The target is a BolA family protein from Pseudomonadota.

Target sequence: MNNSQRLERMQQLIQDALKPTQLEIIDDSHKHIGHAGARDGKGHFTVIIQSEALEGKRMLQQHRAVYDALGDMMETDIHALAIKVIK

Starting nanobody, numbered sequentially along the chain: DVQLVESGGGLVQAGGSLRLSCAASGFTVGDYFMYWGRQAPGKGREWVSGIEAGSDYTLYASSVKGRFTISRDNAKNTLYLQMNNLKPEDTALYYCARTVEIEPGSFTLYWGQGTQVTVSS

Here is the predicted structure of the unmutated complex.
Amino acid sequence: MNNSQRLERMQQLIQDALKPTQLEIIDDSHKHIGHAGARDGKGHFTVIIQSEALEGKRMLQQHRAVYDALGDMMETDIHALAIKVIK
Amino acid sequence: DVQLVESGGGLVQAGGSLRLSCAASGFTVGDYFMYWGRQAPGKGREWVSGIEAGSDYTLYASSVKGRFTISRDNAKNTLYLQMNNLKPEDTALYYCARTVEIEPGSFTLYWGQGTQVTVSS
């Protein structure tokens, strides 16, 4: 799966699970060229998200919900994930 | 240098107990959100439990709630996972992790190397 396909899949999974009012997924893989992890063919991504499902939750619960939505992609496609939850 | 070293894994019979340790260096465990995750054969990494920075608020995956307990000892700079009533499906490589703020409001995870838990029936 290439990174464009990965972004599309991540967007679908998060959309389905969290119904975000704002969602931006950034491919940060170019910032990590030469890093040991880049050799496994996985990407580095940032998820910027606003969702009523996360509203009023503790950060632990918010991050859990994003990781759960992405499921198996966390092993197969995502080397590193950054999460920014906006109000 | 930030390091996380997991230990306490092993072979245990179903119904048994194990206590995993995650020894931290380069930071104070109580100042960060800390997590346990696991990876079973042929599956992706599953989130297991977390504990907040500066408080004892904890959260668990439904599959382990009531059986597993996350805790920390700030004096020993160590995170723990007490695992009771173990089942064969708990067999996995268990990892601890610390949050990392890479930009304001943006958090990622730094994972340790893992410790193997094998539960036989």

Every structure and every effect on binding reported here is computed rather than measured.

## Mutant L59R

Binder L59, in CDR2, lies against target L60, Q61 and R64. All told, the L59R mutant is predicted to bind much more weakly. No reliable binding mode emerges, possibly because target R64 repels the added positive charge.

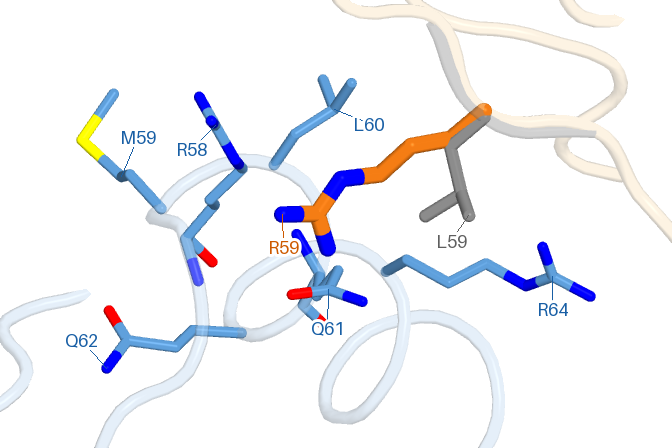
L59R overlaid on the parent pose, with the old side chain gray, the new one orange, and target R58, M59, L60, Q61, Q62 and R64 blue. Dashes in these pictures mark polar contacts in a single prediction; a bond that most other predictions lack is treated as absent in the text.

## Mutant I102L

Binder I102, in CDR3, contacts target A82. With I102L, affinity is expected to decrease. The mutant cannot be placed with confidence; since both side chains are hydrophobic and equal in size, the position of the branch may matter.

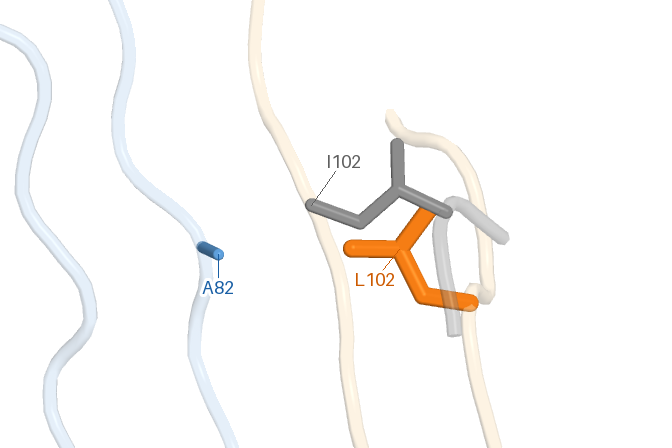
I102L beside target A82.

## Mutant L59Q

L59Q puts a neutral amide in place of the leucine touching target L60, Q61 and R64. Once it is introduced, the modelled interaction weakens, and the binding geometry is uncertain. Together with L59R, this suggests that the site prefers a nonpolar side chain.

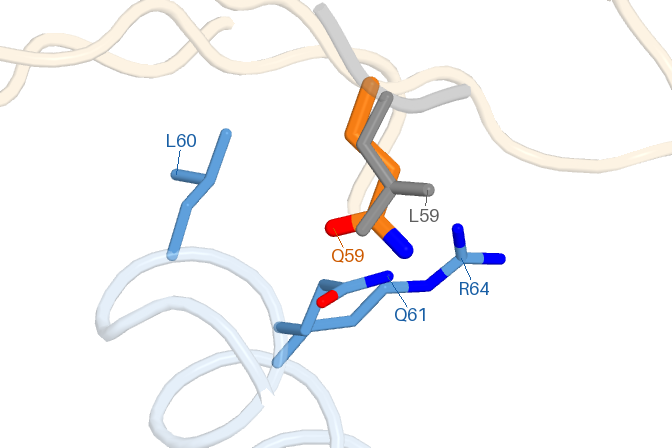
L59Q with target L60, Q61 and R64.

## Mutant S55G/F107L

Binder S55, in CDR2, grazes target R58, while F107, in CDR3, contacts target M59 and H63 and forms a backbone hydrogen bond with I83. The S55G/F107L mutant is predicted to bind much more weakly. It has no dependable pose, and either a more flexible CDR2 or the missing aromatic ring could be responsible.

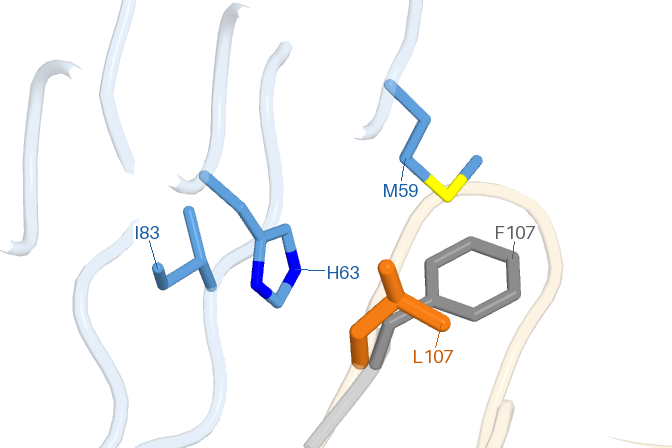
F107L with target M59, H63 and I83.

## Mutant Y57M

Binder Y57, in CDR2, rests on target R58 and L60 and hydrogen-bonds to Q61. With Y57M, computed affinity falls sharply. The new contacts are uncertain, but methionine lacks both the flat ring and the hydroxyl that probably suit this partly polar patch.

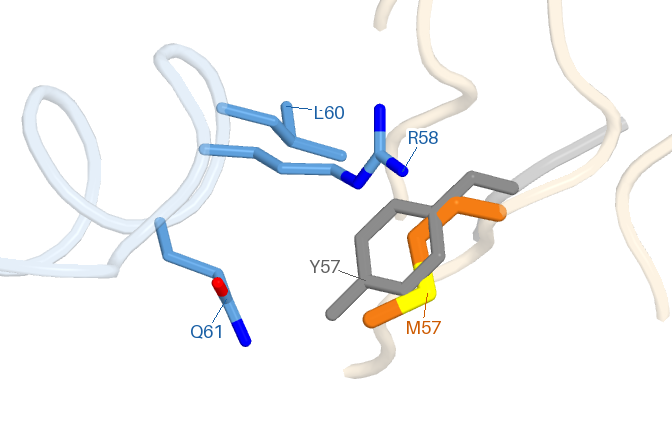
Y57M with target R58, L60 and Q61.

## Mutant Y35F/F107Y/L109V

Binder Y35, in CDR1, touches target L60; in CDR3, F107 meets target M59, H63 and I83, and binder L109 meets target Y67. Once Y35F, F107Y and L109V are introduced, the predicted interaction weakens. No trustworthy pose results, and the loss cannot be assigned to any one substitution.

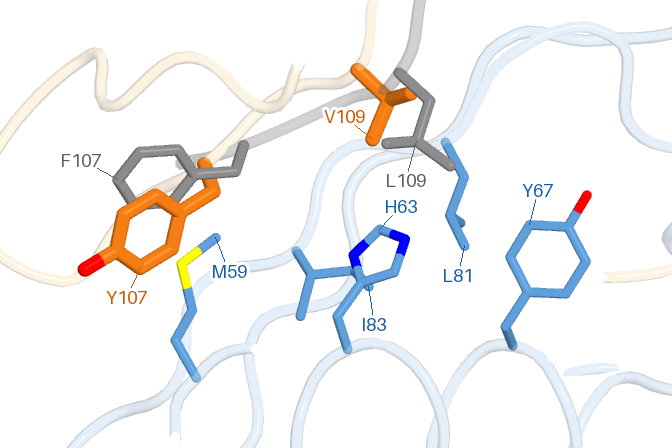
F107Y and L109V with target M59, H63, Y67, L81 and I83.

## Mutant S106L/F107Y

In CDR3, S106 only brushes target T46, A82, I83 and K84, while F107 sits against target M59 and H63. All told, the S106L/F107Y mutant is predicted to bind much more strongly, and it becomes the parent sequence. L106 packs against target strand residues A82, I83 and K84, and Y107 retains the contacts of phenylalanine. Leucine plausibly buries surface that serine is too small to cover, although this mutant alone does not separate the two substitutions.

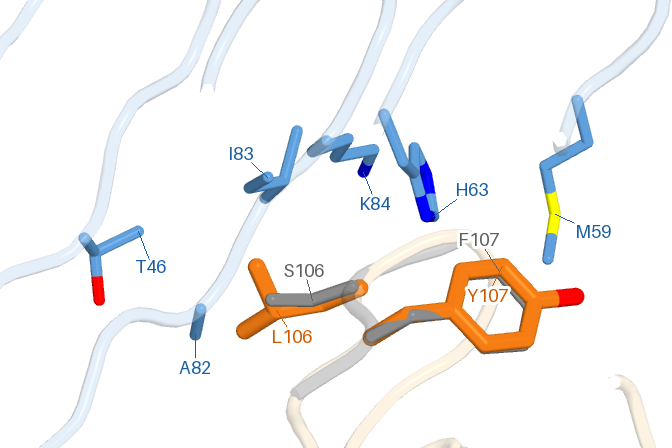
S106L and F107Y with target T46, M59, H63, A82, I83 and K84.

## Mutant Y57S

Y57S removes the CDR2 tyrosine that contacts target R58, L60 and Q61. Affinity is expected to decrease. Serine hydrogen-bonds to target R58, which apparently does not make up for the lost ring packing and bond to Q61.

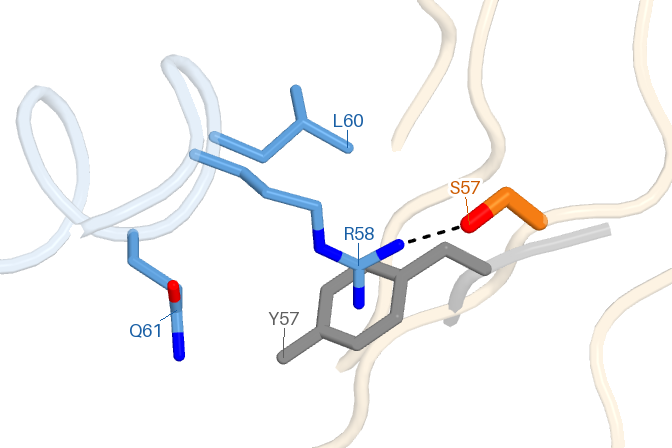
Y57S with target R58, L60 and Q61.

## Mutant T99L

Binder T99, in CDR3, has no consistent contact with the target. Once T99L is introduced, the modelled interaction strengthens, and the substitution joins the parent sequence. Leucine reaches target H63, suggesting that a longer nonpolar side chain fills space beside the target helix.

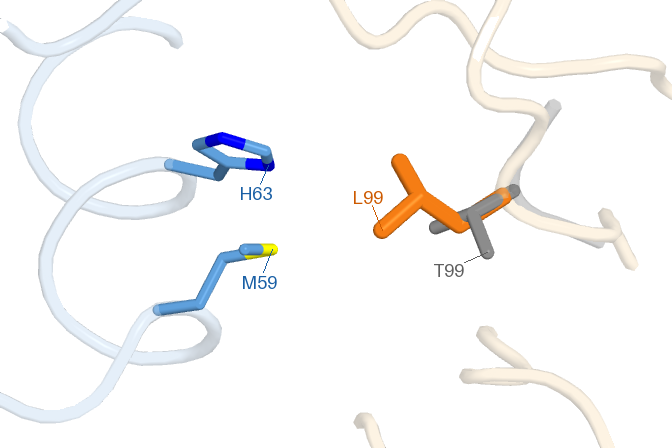
T99L with target M59 and H63.

## Mutant F33H/Y35I/I51V

In CDR1, F33 contacts target M59 and L60, and Y35 contacts target L60, which CDR2 residue I51 only skims. The F33H/Y35I/I51V mutant is predicted to bind more strongly and becomes the parent sequence. H33 packs against target L60 alone, while I35 and V51 touch it lightly.

Elsewhere, binder W47 gains target H63, and binder L99 moves from H63 to target M59. Binder Y57 and L59 lose their packing against target L60 and Q61, respectively. The smaller side chains may let the helix settle differently, but no single substitution can be credited.

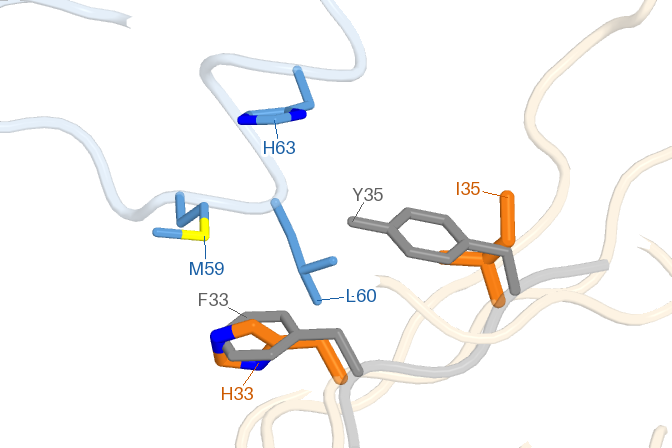
F33H and Y35I with target M59, L60 and H63.

## Mutant L59V/Y107L

Binder L59 now contacts target L60 and R64, and Y107 contacts target M59, H63 and I83. With L59V and Y107L, computed affinity decreases. V59 touches target Q61 instead, and both L107 and binder W47 lose target H63, although binder L99 regains it. Either smaller side chain may cover the helix less well.

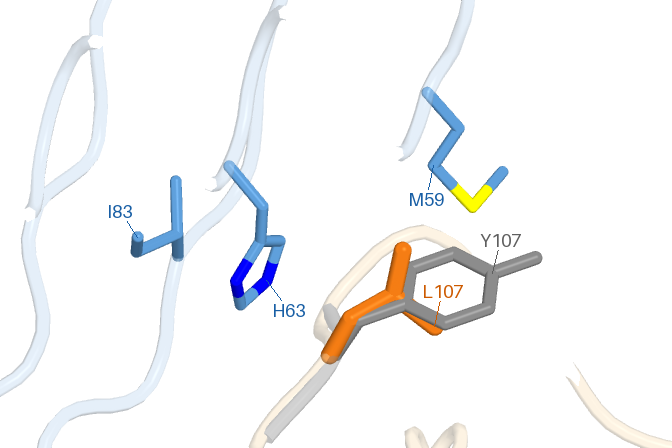
Y107L with target M59, H63 and I83.

## Mutant L109P

Binder L109, in CDR3, leans on target Y67. Once L109P is introduced, the predicted interaction weakens. Proline makes only glancing contact with target Y67 and L81, and binder W47 loses target H63. Reduced hydrophobic packing is a likely cause, perhaps compounded by a constrained backbone.

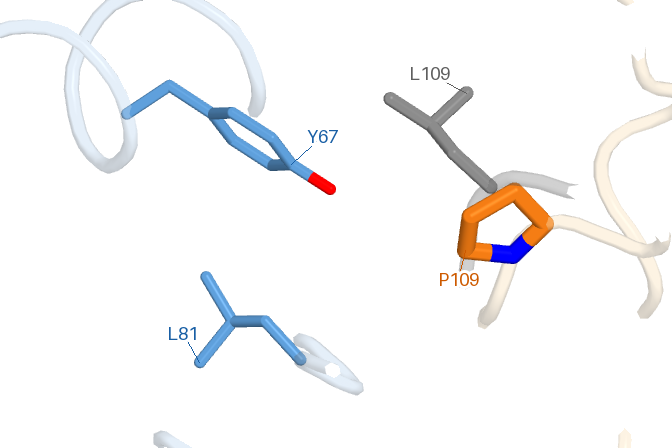
L109P with target Y67 and L81.

## Mutant Y107F

Y107F removes the hydroxyl from the ring lying against target M59 and H63. All told, the mutant is predicted to bind about as well as the parent sequence, which keeps Y107. The packing and the backbone bond to target I83 persist. The hydroxyl thus appears dispensable, pointing to S106L as the probable source of the earlier S106L/F107Y gain.

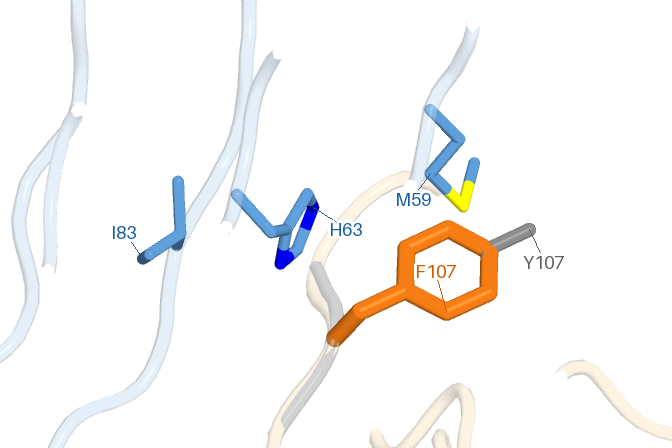
Y107F with target M59, H63 and I83.

## Mutant I35R/E52K

Binder I35 lightly touches target L60, and E52, in CDR2, forms a salt bridge with target R58. With I35R and E52K, affinity is expected to drop steeply. No reliable pose is found. Lysine would replace attraction to R58 with repulsion, and arginine would put a charge near hydrophobic L60, so either could contribute.

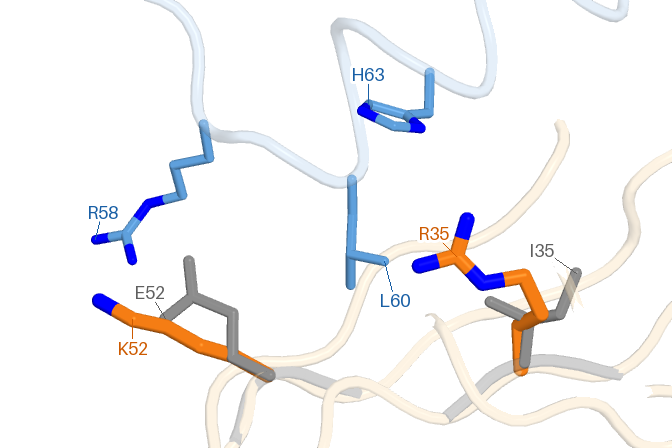
I35R and E52K overlaid on the parent pose, with target R58, L60 and H63.

## Mutant G105E/L106R/Y107G

In CDR3, G105 grazes target I83, K84 and V85; L106 covers target T46 and A82 through K84; and Y107 engages target M59, H63 and I83. Once G105E, L106R and Y107G are introduced, the modelled interaction weakens greatly.

The binder shifts, and its H33 and L59 lose target L60. E105 finds no steady partner, and G107 loses both the helix packing and the backbone bond. R106 keeps target A82 and forms a salt bridge with target D28 and a hydrogen bond to T46, but these polar contacts apparently cannot offset the losses.

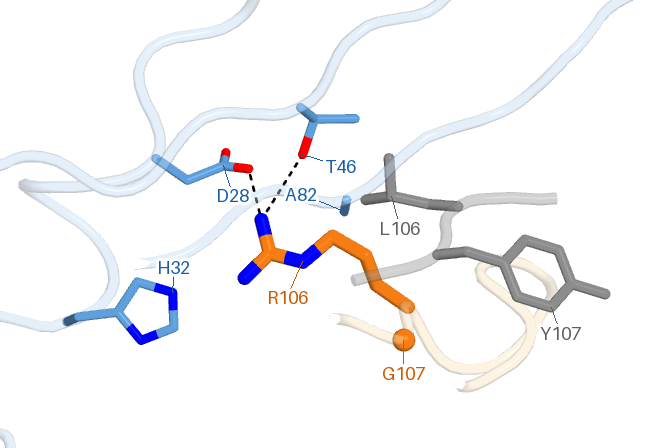
L106R and Y107G with target D28, H32, T46 and A82, the parent binder overlaid on the mutant pose.

## Mutant Y107I

Y107I places a branched aliphatic side chain where the ring meets target M59 and H63. The mutant is predicted to bind much more weakly. I107 keeps target M59 and the backbone bond to I83 but loses H63. Binder W47 also loses target L60 and H63, and binder L59 loses target R64. Since phenylalanine is tolerated, an aromatic ring here probably helps seat the whole helix.

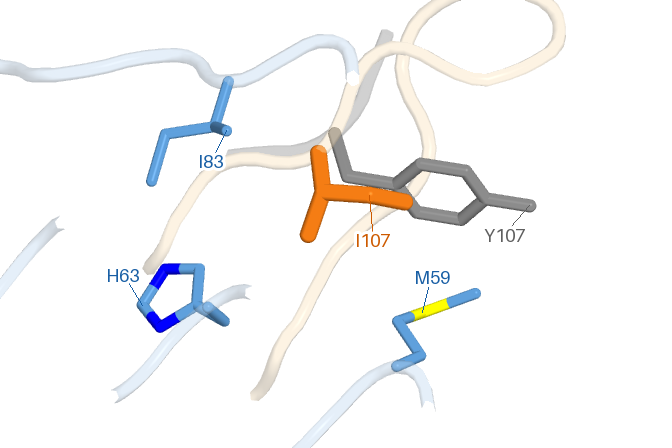
Y107I with target M59, H63 and I83.

## Mutant P104E

Binder P104, in CDR3, hydrogen-bonds through its backbone to target K84. With P104E, computed affinity stays about the same, and the parent sequence is retained. Glutamate keeps the bond, presumably because it needs no particular side chain, and forms no salt bridge. Binder L59 trades target R64 for Q61.

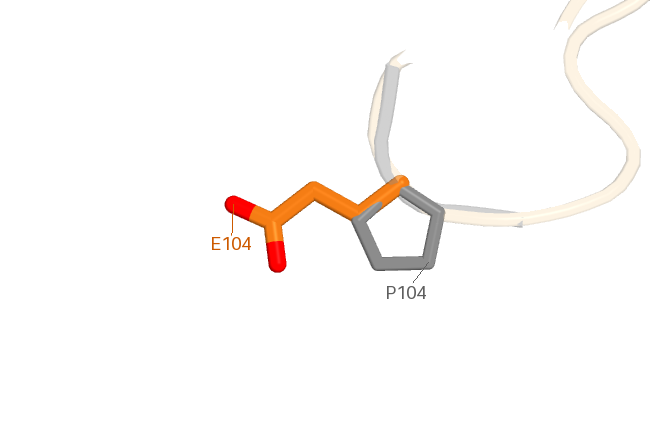
P104E, with no target residue near enough to be drawn.

## Final design and target preferences

The best design carries F33H, Y35I, I51V, T99L, S106L and F107Y. It has a confidently modelled interface and is predicted to bind much more strongly than the starting nanobody.

Final sequence: DVQLVESGGGLVQAGGSLRLSCAASGFTVGDYHMIWGRQAPGKGREWVSGVEAGSDYTLYASSVKGRFTISRDNAKNTLYLQMNNLKPEDTALYYCARLVEIEPGLYTLYWGQGTQVTVSS

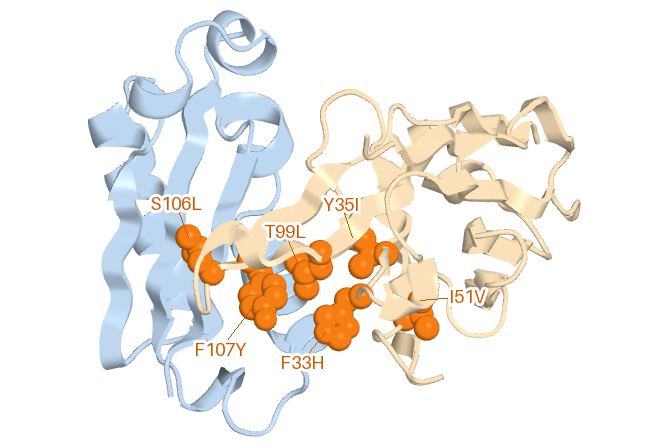
The final complex, with the target pale blue, the binder pale orange, and side chains that differ from the start as orange spheres.

The predictions favor a CDR3 that spans the target's helix and strand. Against the helix, they favor an aromatic ring at binder position 107, for target M59 and H63, and leucines at 99 and 109. Along the strand, they favor leucine at 106 and isoleucine over leucine at 102, with binder 107 and 108 hydrogen-bonding to the target backbone at I83 and L81.

Around target R58, L60 and R64, the favored binder has an acidic residue at 52, tyrosine at 57 and leucine at 59, supported by framework W47. Smaller side chains at 33, 35 and 51 are favored as a set.

The predictions disfavor polar or positive residues at binder position 59, loss of the ring at 57 or 107, and proline at 109. On the evidence of combined substitutions only, they also argue against positive charge at 35, 52 or 106.